# Side-chain substitutions in a nanobody against a Planctomycetota stress responsive protein

A loop tryptophan was the only aromatic residue at the modelled site on the target, a stress responsive protein from Planctomycetota. The site otherwise comprised a strand valine and a helical surface of aliphatic, polar and charged residues.

Target sequence: MSEKSVAHMVFFTLKEPSAVAIEKLVNSCQQHLTDHAGVTHFSVGPRGEEFTRPVNNQTYHAGLHVVFENKQAHDEYQVHPRHLAFIEENKASWEKVEIFDSYV

Starting nanobody: QVQLVESGGGLVQAGGSLRLSCAASRRLLEPFATAWFRQAPGKEREFVAKIIWVNGKTTYGDSVKGRFTISRDNAEYLVYLQMDSLKPEDTAVYYCAALLFGGLDNSEDDVDYWGQGTQVTVSS

The two are predicted to dock like this:
């Protein structure tokens, strides 16, 4: 059957947000979450604070955007040691993590 | 707001078997992993078994390896702990646990949600 790409969109809300804490999280994403097999797009950065329309979600602090060539690549990423190390390094700082997975 | 419910506990004679089940609320049906922990009276809670939902990979504590089997029912979103060759030392409250994101070890620090526990008593 046809394999669709998976757009994996993750939005982090920190317990104690500051510019330094957000930068640390973004750098940790770059350190641990780049160079995974089957990734066709990777970006991460702080929430754009100037986007303040009522329909914009304004509660998160950083967004991570990963597109996988198929579901298998996504599933392998989820159990990869570098991904698990990222979780261990950062989970205590998270107030909330919201994940949206879409086929594209 | 019970999010994980264990069932299947009870009294069994040494050498016997029990199967525990864990049912999850709709929002916890496929976490990163589902695990079993147990706590005997006067002891720390200890890791028993874990199954990773995305690939089905299982991990066991040394004290139960070869005797216990964790499995899942993908259609019903249930996780089972089959306990064979039970010993009095297996007497404990058994807890189902959900790990939302993952973890590198089998410590309870990675657990995001706990069940209420079910008593297993193994008599000689």
């Amino acid at each position: 059957m046809s394999e669709k790409s998976v757009a994996h969109m993750v939005f982090f809300t920190l317990k104690e947000p500051s510019a330094v804490a957000i930068e640390k999280l973004v750098n940790s994403c770059q350190q641990h979450l780049t160079d995974h097999a089957g990734v066709t797009h990777f970006s991460v950065g702080p929430r754009g604070e100037e986007f303040t329309r009522p329909v914009n979600n304004q509660t998160y602090h950083a967004g991570l955007h990963v597109v996988f060539e198929n579901k298998q690549a996504h599933d392998e990423y989820q159990v990869h040691p570098r991904h698990l190390a990222f979780i261990e390094e950062n989970k205590a700082s998270w107030e909330k993590v919201e994940i949206f997975d879409s086929y594209v | 707001q019970v999010q994980l419910v264990e069932s299947g506990g009870g009294l069994v004679q040494a050498g016997g078997s029990l199967r525990l089940s864990c049912a999850a609320s709709r929002r916890l049906l496929e976490p990163f992993a589902t695990a079993w922990f147990r706590q005997a009276p006067g002891k720390e809670r200890e890791f028993v078994a874990k199954i990773i939902w995305v690939n089905g990979k299982t991990t066991y504590g040394d004290s139960v390896k070869g005797r216990f089997t964790i499995s899942r029912d993908n259609a019903e979103y249930l996780v089972y702990l089959q306990m064979d060759s039970l010993k009095p030392e297996d007497t404990a409250v058994y807890y189902c646990a959900a790990l939302l994101f993952g973890g590198l070890d089998n410590s309870e620090d990675d657990v995001d949600y706990w069940g209420q526990g079910t008593q297993v008593t193994v008599s000689s």

All structures and binding effects were computed, and none was tested experimentally. Numbering runs sequentially along each chain, not by an antibody scheme. Every substitution was made in the binding loops (CDRs) of the incumbent, the best nanobody so far.

## W53T and V54A

In CDR2, W53 had no stable target contact, while V54 lay against target D75. The pair produced weaker predicted binding. No reliable pose emerged, but alanine may have been too short to preserve the packing.

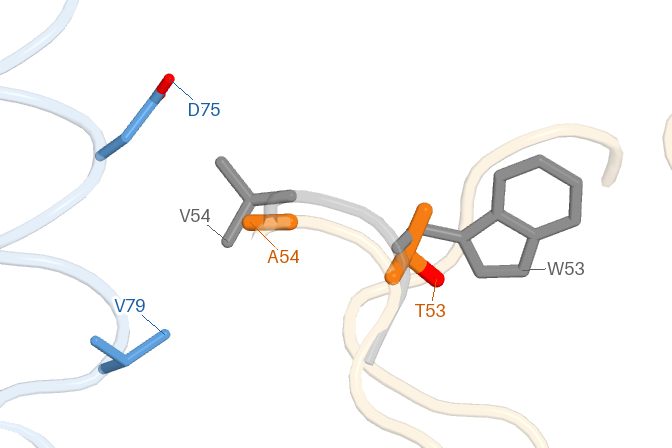
W53T and V54A, with old side chains gray, new ones orange, and target D75 and V79 blue. The close-ups each come from a single predicted structure, whose polar contacts are dashed; only those that persist from model to model count as bonds in the text.

## F32V, N55Q and D112N

F32 in CDR1 rested on target V79 and L84, N55 grazed V79, and D112 in CDR3 formed a salt bridge with target K91. Carrying these substitutions, the binder was predicted to bind far worse than the incumbent. Its placement was uncertain, though losing both a ring and a charge plausibly contributed.

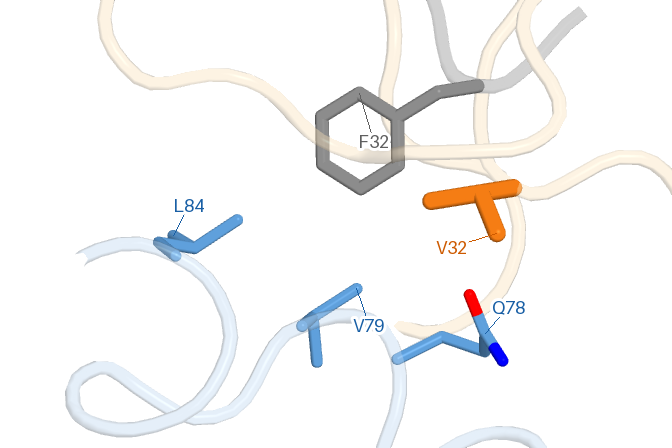
F32V with target Q78, V79 and L84.

## I52E and L104I

I52 in CDR2 brushed target V79, and L104 in CDR3 covered target L84, A85 and E88. Set against the incumbent, the variant's computed binding was inferior. Its contacts were unresolved; a carboxylate near valine or altered branching at 104 could have been responsible.

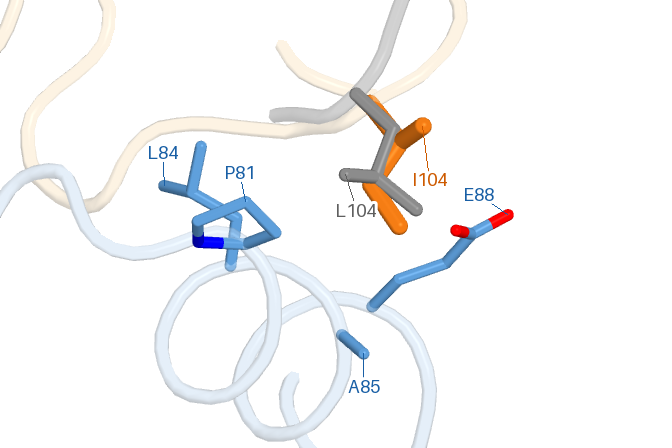
L104I with target P81, L84, A85 and E88.

## F101V, D110R and D112W

F101 in CDR3 nestled among target I87, K91, W94 and V97, while D110 held K91 through a backbone hydrogen bond and D112 through its salt bridge. The result was much weaker predicted binding. No dependable pose was found, perhaps because hydrophobic coverage and charge pairing were lost together.

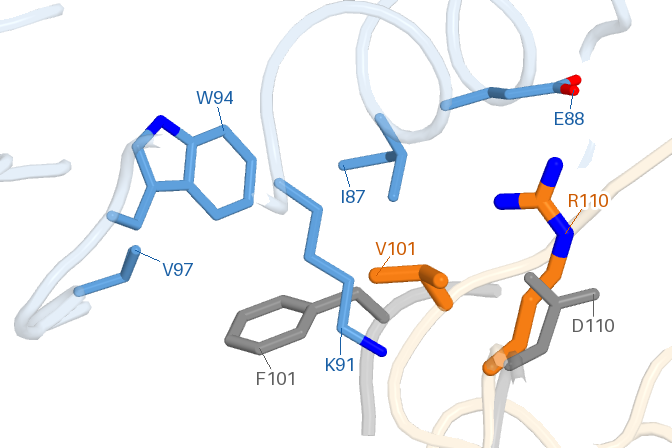
F101V and D110R, superimposed on the earlier pose, with target I87, K91, W94 and V97.

## N55S and D110R

N55 in CDR2 skimmed target V79, and D110 hydrogen-bonded to target K91. With both replaced, the binder was expected to bind far worse. New contacts could not be assigned, although arginine may have repelled that lysine.

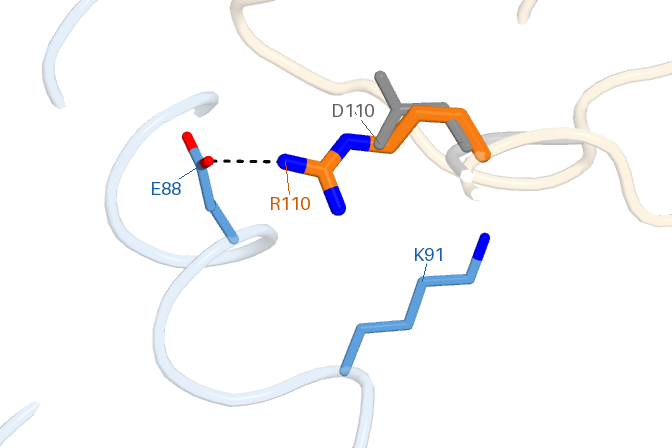
D110R with target E88 and K91.

## N55F, G102L and L104M

N55 lightly touched target V79, as G102 in CDR3 did target L84 and I87, while L104 covered L84, A85 and E88. Modelled binding proved far inferior to the incumbent's. The pose was uncertain, but replacing glycine may have crowded or distorted the loop.

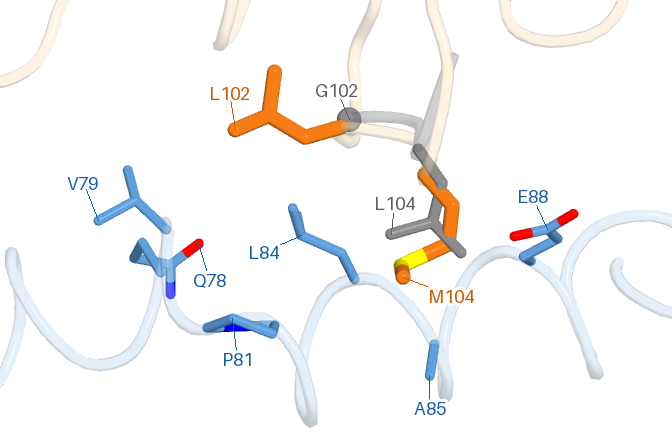
G102L and L104M with target V79, L84, A85 and E88.

## F32V, V54I and G102P

F32 met target V79 and L84, V54 met target D75, and G102 grazed target L84 and I87. These substitutions produced far weaker predicted binding. No trustworthy pose resulted; the missing ring and proline's restricted backbone were both possible causes.

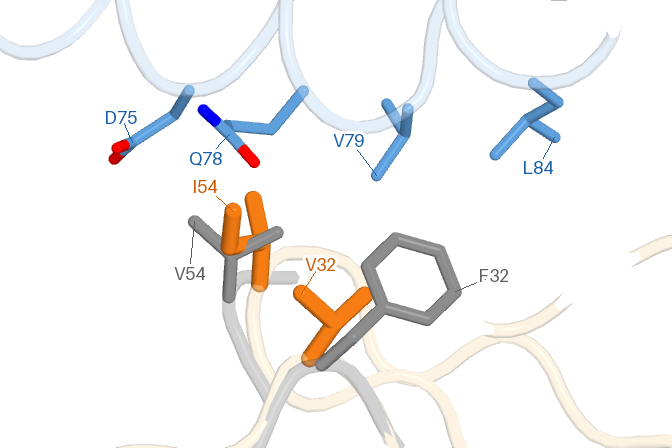
F32V and V54I with target D75, Q78, V79 and L84.

## V54I, F101L and L104Q

V54 contacted target D75, F101 the patch around target W94, and L104 target L84, A85 and E88. Carrying all three substitutions, the binder was predicted to bind about as well as the incumbent, which was retained.

I54 additionally reached target Q78, whereas L101 kept only target I87 and W94. Q104 lay against L84 and A85 and hydrogen-bonded to the backbone of target P81. Gains and losses may have cancelled.

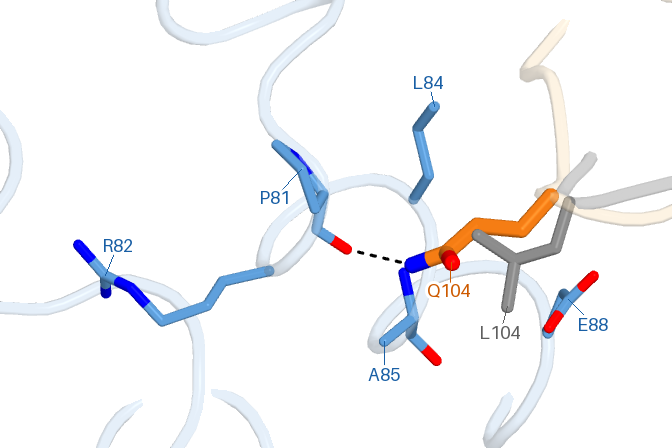
L104Q with target P81, L84, A85 and E88.

## I52L, V54H and L104I

I52 bordered target V79, V54 rested on target D75, and L104 on target L84, A85 and E88. Against the incumbent, computed binding was far inferior. The binder could not be placed reliably, possibly because histidine or the rearranged aliphatic branches fitted the helical surface poorly.

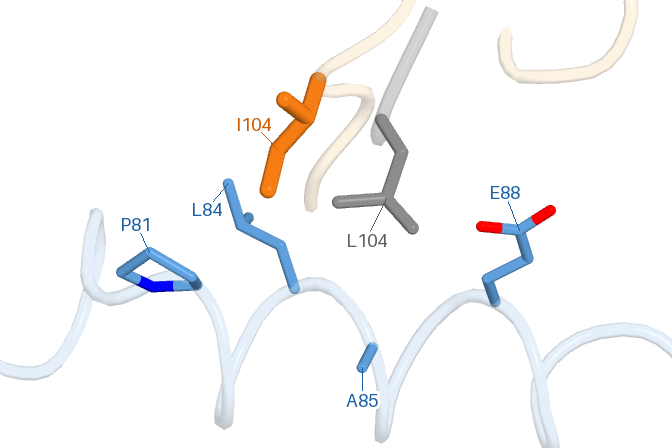
L104I, superimposed on the earlier pose, with target L84, A85 and E88.

## N55K, F101G and G103Q

F101 occupied the target's W94 patch, while N55 and G103 made glancing contact with target V79 and L84, respectively. The combination yielded much weaker predicted binding. Its contacts were undetermined, but removing the phenylalanine side chain probably left the patch uncovered.

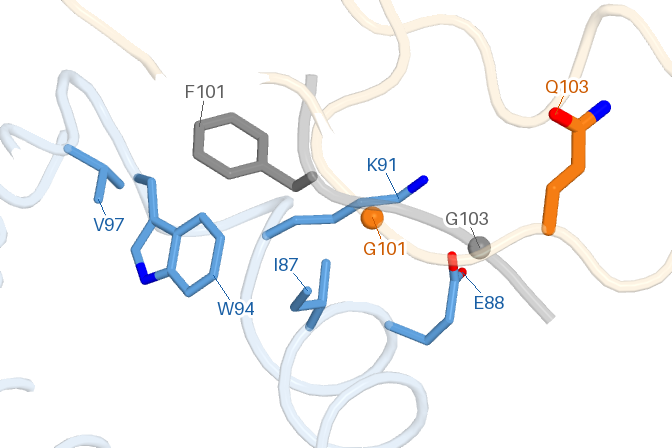
F101G and G103Q with target I87, E88, K91, W94 and V97.

## I52V and V54L

In CDR2, I52 brushed target V79 and V54 packed against target D75 alone. Carrying this pair, the binder was predicted to bind better, and it became the incumbent.

V52 still only grazed V79, but L54 spanned target D75, Q78 and V79. Leucine's longer reach likely buried more of the helix, although neither substitution was tried alone.

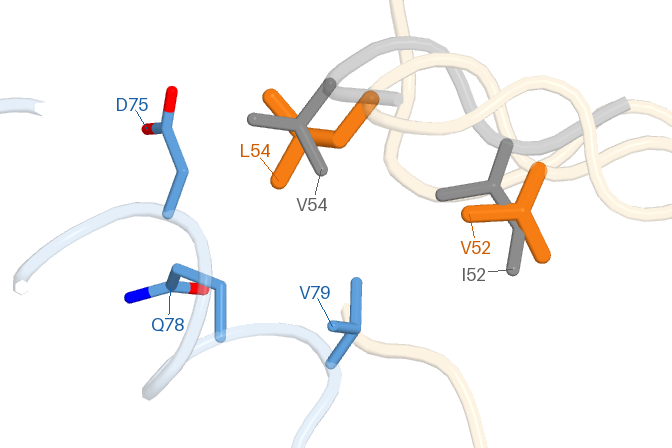
I52V and V54L with target D75, Q78 and V79.

## F32W, F101W and D110G

F32 lay on target V79 and L84, F101 filled the target's W94 patch, and D110 hydrogen-bonded to target K91. Compared with the new incumbent, modelled binding was far inferior.

W101 added target I99, but W32 lost V79 and G110 scarcely reached K91. The lost packing and hydrogen bond may have outweighed any benefit from larger rings.

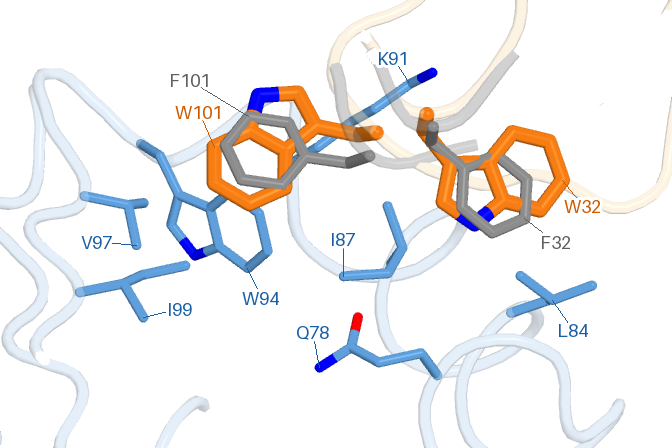
F32W and F101W with target L84, I87, W94, V97 and I99.

## F32L, F101M and G103L

F32 contacted target V79 and L84, F101 the target's W94 patch, and G103 just reached L84. The substitutions produced far weaker predicted binding. No clear pose emerged; flexible side chains may have replaced flat rings poorly despite being hydrophobic.

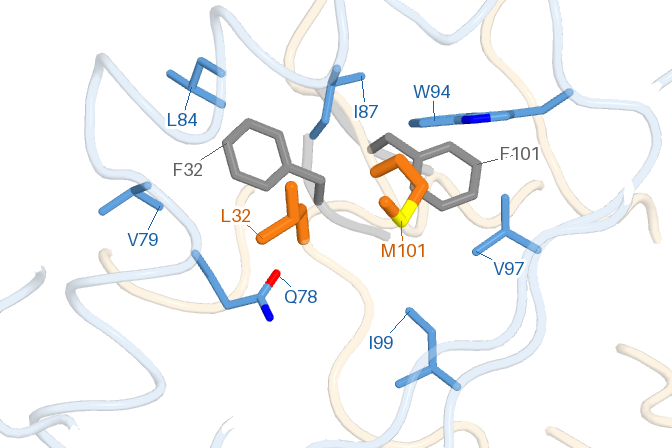
F32L and F101M with target V79, L84, I87, W94 and V97.

## F101L and D105R

F101 engaged target I87, K91, W94 and V97, while D105 in CDR3 placed a negative charge near acidic target E88. With both changed, the binder was expected to bind worse than the incumbent.

R105 packed against E88 and formed a salt bridge with it, but L101 lost K91. The better charge match apparently failed to compensate for the missing ring.

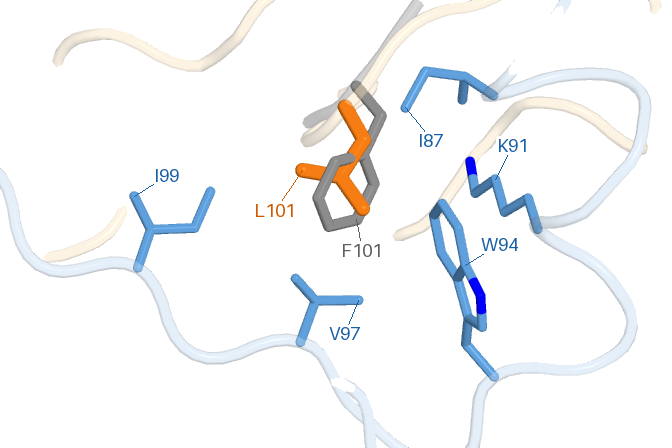
F101L with target I87, K91, W94 and V97.

## V52I, G102L and D110E

V52 and G102 lightly touched target V79 and I87, respectively, and D110 made its backbone hydrogen bond to target K91. Set against the incumbent, predicted binding was far inferior. Without a reliable pose, contacts offered no explanation, though glycine 102 had again been replaced.

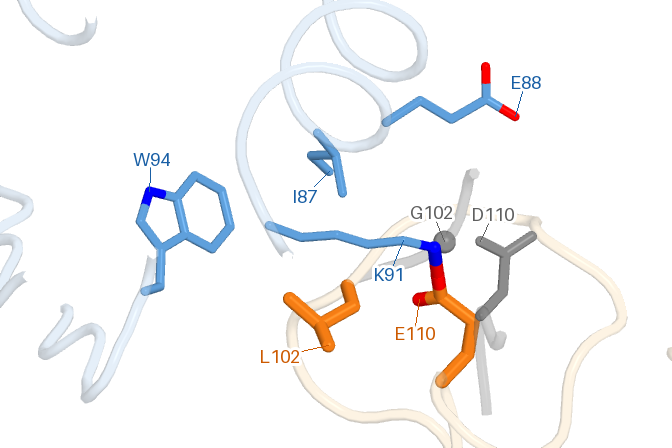
G102L and D110E with target I87, E88, K91 and W94.

## G103V, L104Q and D105R

G103 skimmed target L84. L104 covered target L84 and A85 and made a backbone hydrogen bond to target E88, near the like-charged D105. These substitutions produced tighter predicted binding, and the variant became the incumbent.

V103 packed against target I87 and E88, and Q104 kept L84 and the hydrogen bond. R105 added packing and another backbone hydrogen bond to E88, without a salt bridge. Broader coverage and relief of repulsion probably helped, but their contributions were not separated.

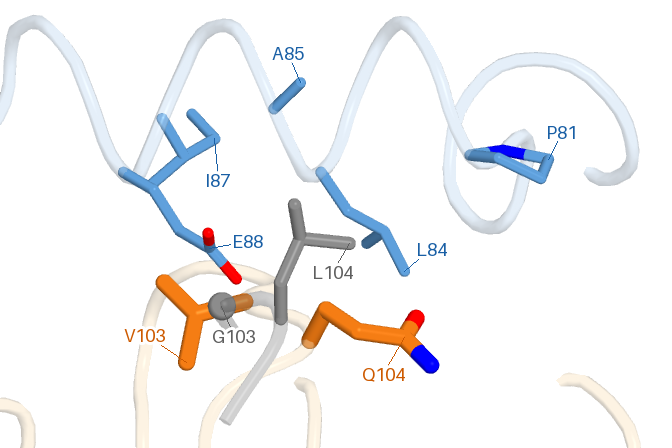
G103V and L104Q with target L84, A85, I87 and E88.

## N55S, G102L and R105G

N55 brushed target V79, G102 grazed target L84 and I87, and R105 engaged target E88. Carrying these substitutions, the binder was predicted to bind far worse. Its pose was unresolved; crowding at 102 and lost arginine packing were plausible causes.

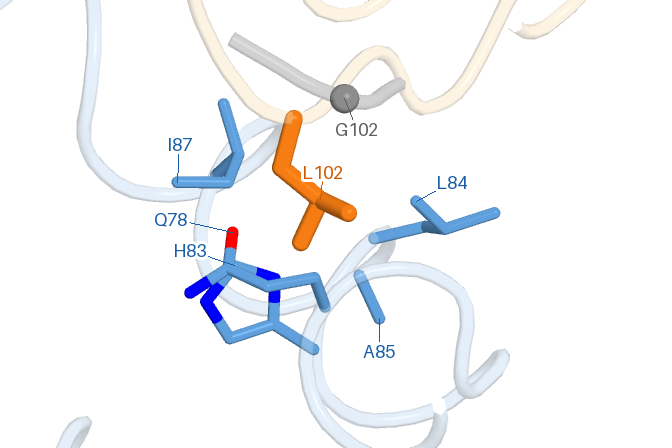
G102L, superimposed on the earlier pose, with target H83, L84 and I87.

## The final design: I52V, V54L, G103V, L104Q and D105R

The best design was predicted to bind far better than the starting nanobody, and its interface was modelled with moderate confidence.

Final nanobody: QVQLVESGGGLVQAGGSLRLSCAASRRLLEPFATAWFRQAPGKEREFVAKIVWLNGKTTYGDSVKGRFTISRDNAEYLVYLQMDSLKPEDTAVYYCAALLFGVQRNSEDDVDYWGQGTQVTVSS

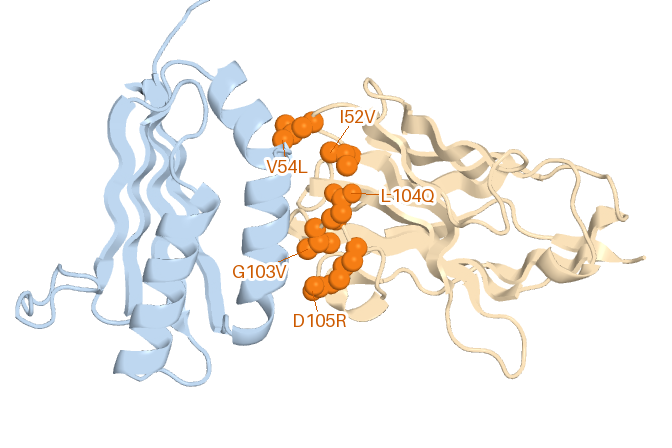
The final complex, with the target pale blue, the binder pale orange and the substituted side chains as orange spheres.

The predictions favored phenylalanine at binder position 101 against target I87, K91, W94 and V97, phenylalanine at 32 against target V79, and leucine at 54 across target D75, Q78 and V79. Around target L84, I87 and E88, they favored a compact hydrophobic V103 together with polar Q104 and basic R105. Target K91 was best served by the binder's aspartates at 110 and 112.

The predictions disfavored variants that replaced binder F32, G102, D110 or D112, and replacing F101 at best broke even. Because substitutions always came in groups, these preferences remained inferences. They pointed to preserving the two rings, the glycine at 102 and the acidic pair while extending packing along the target's helical surface.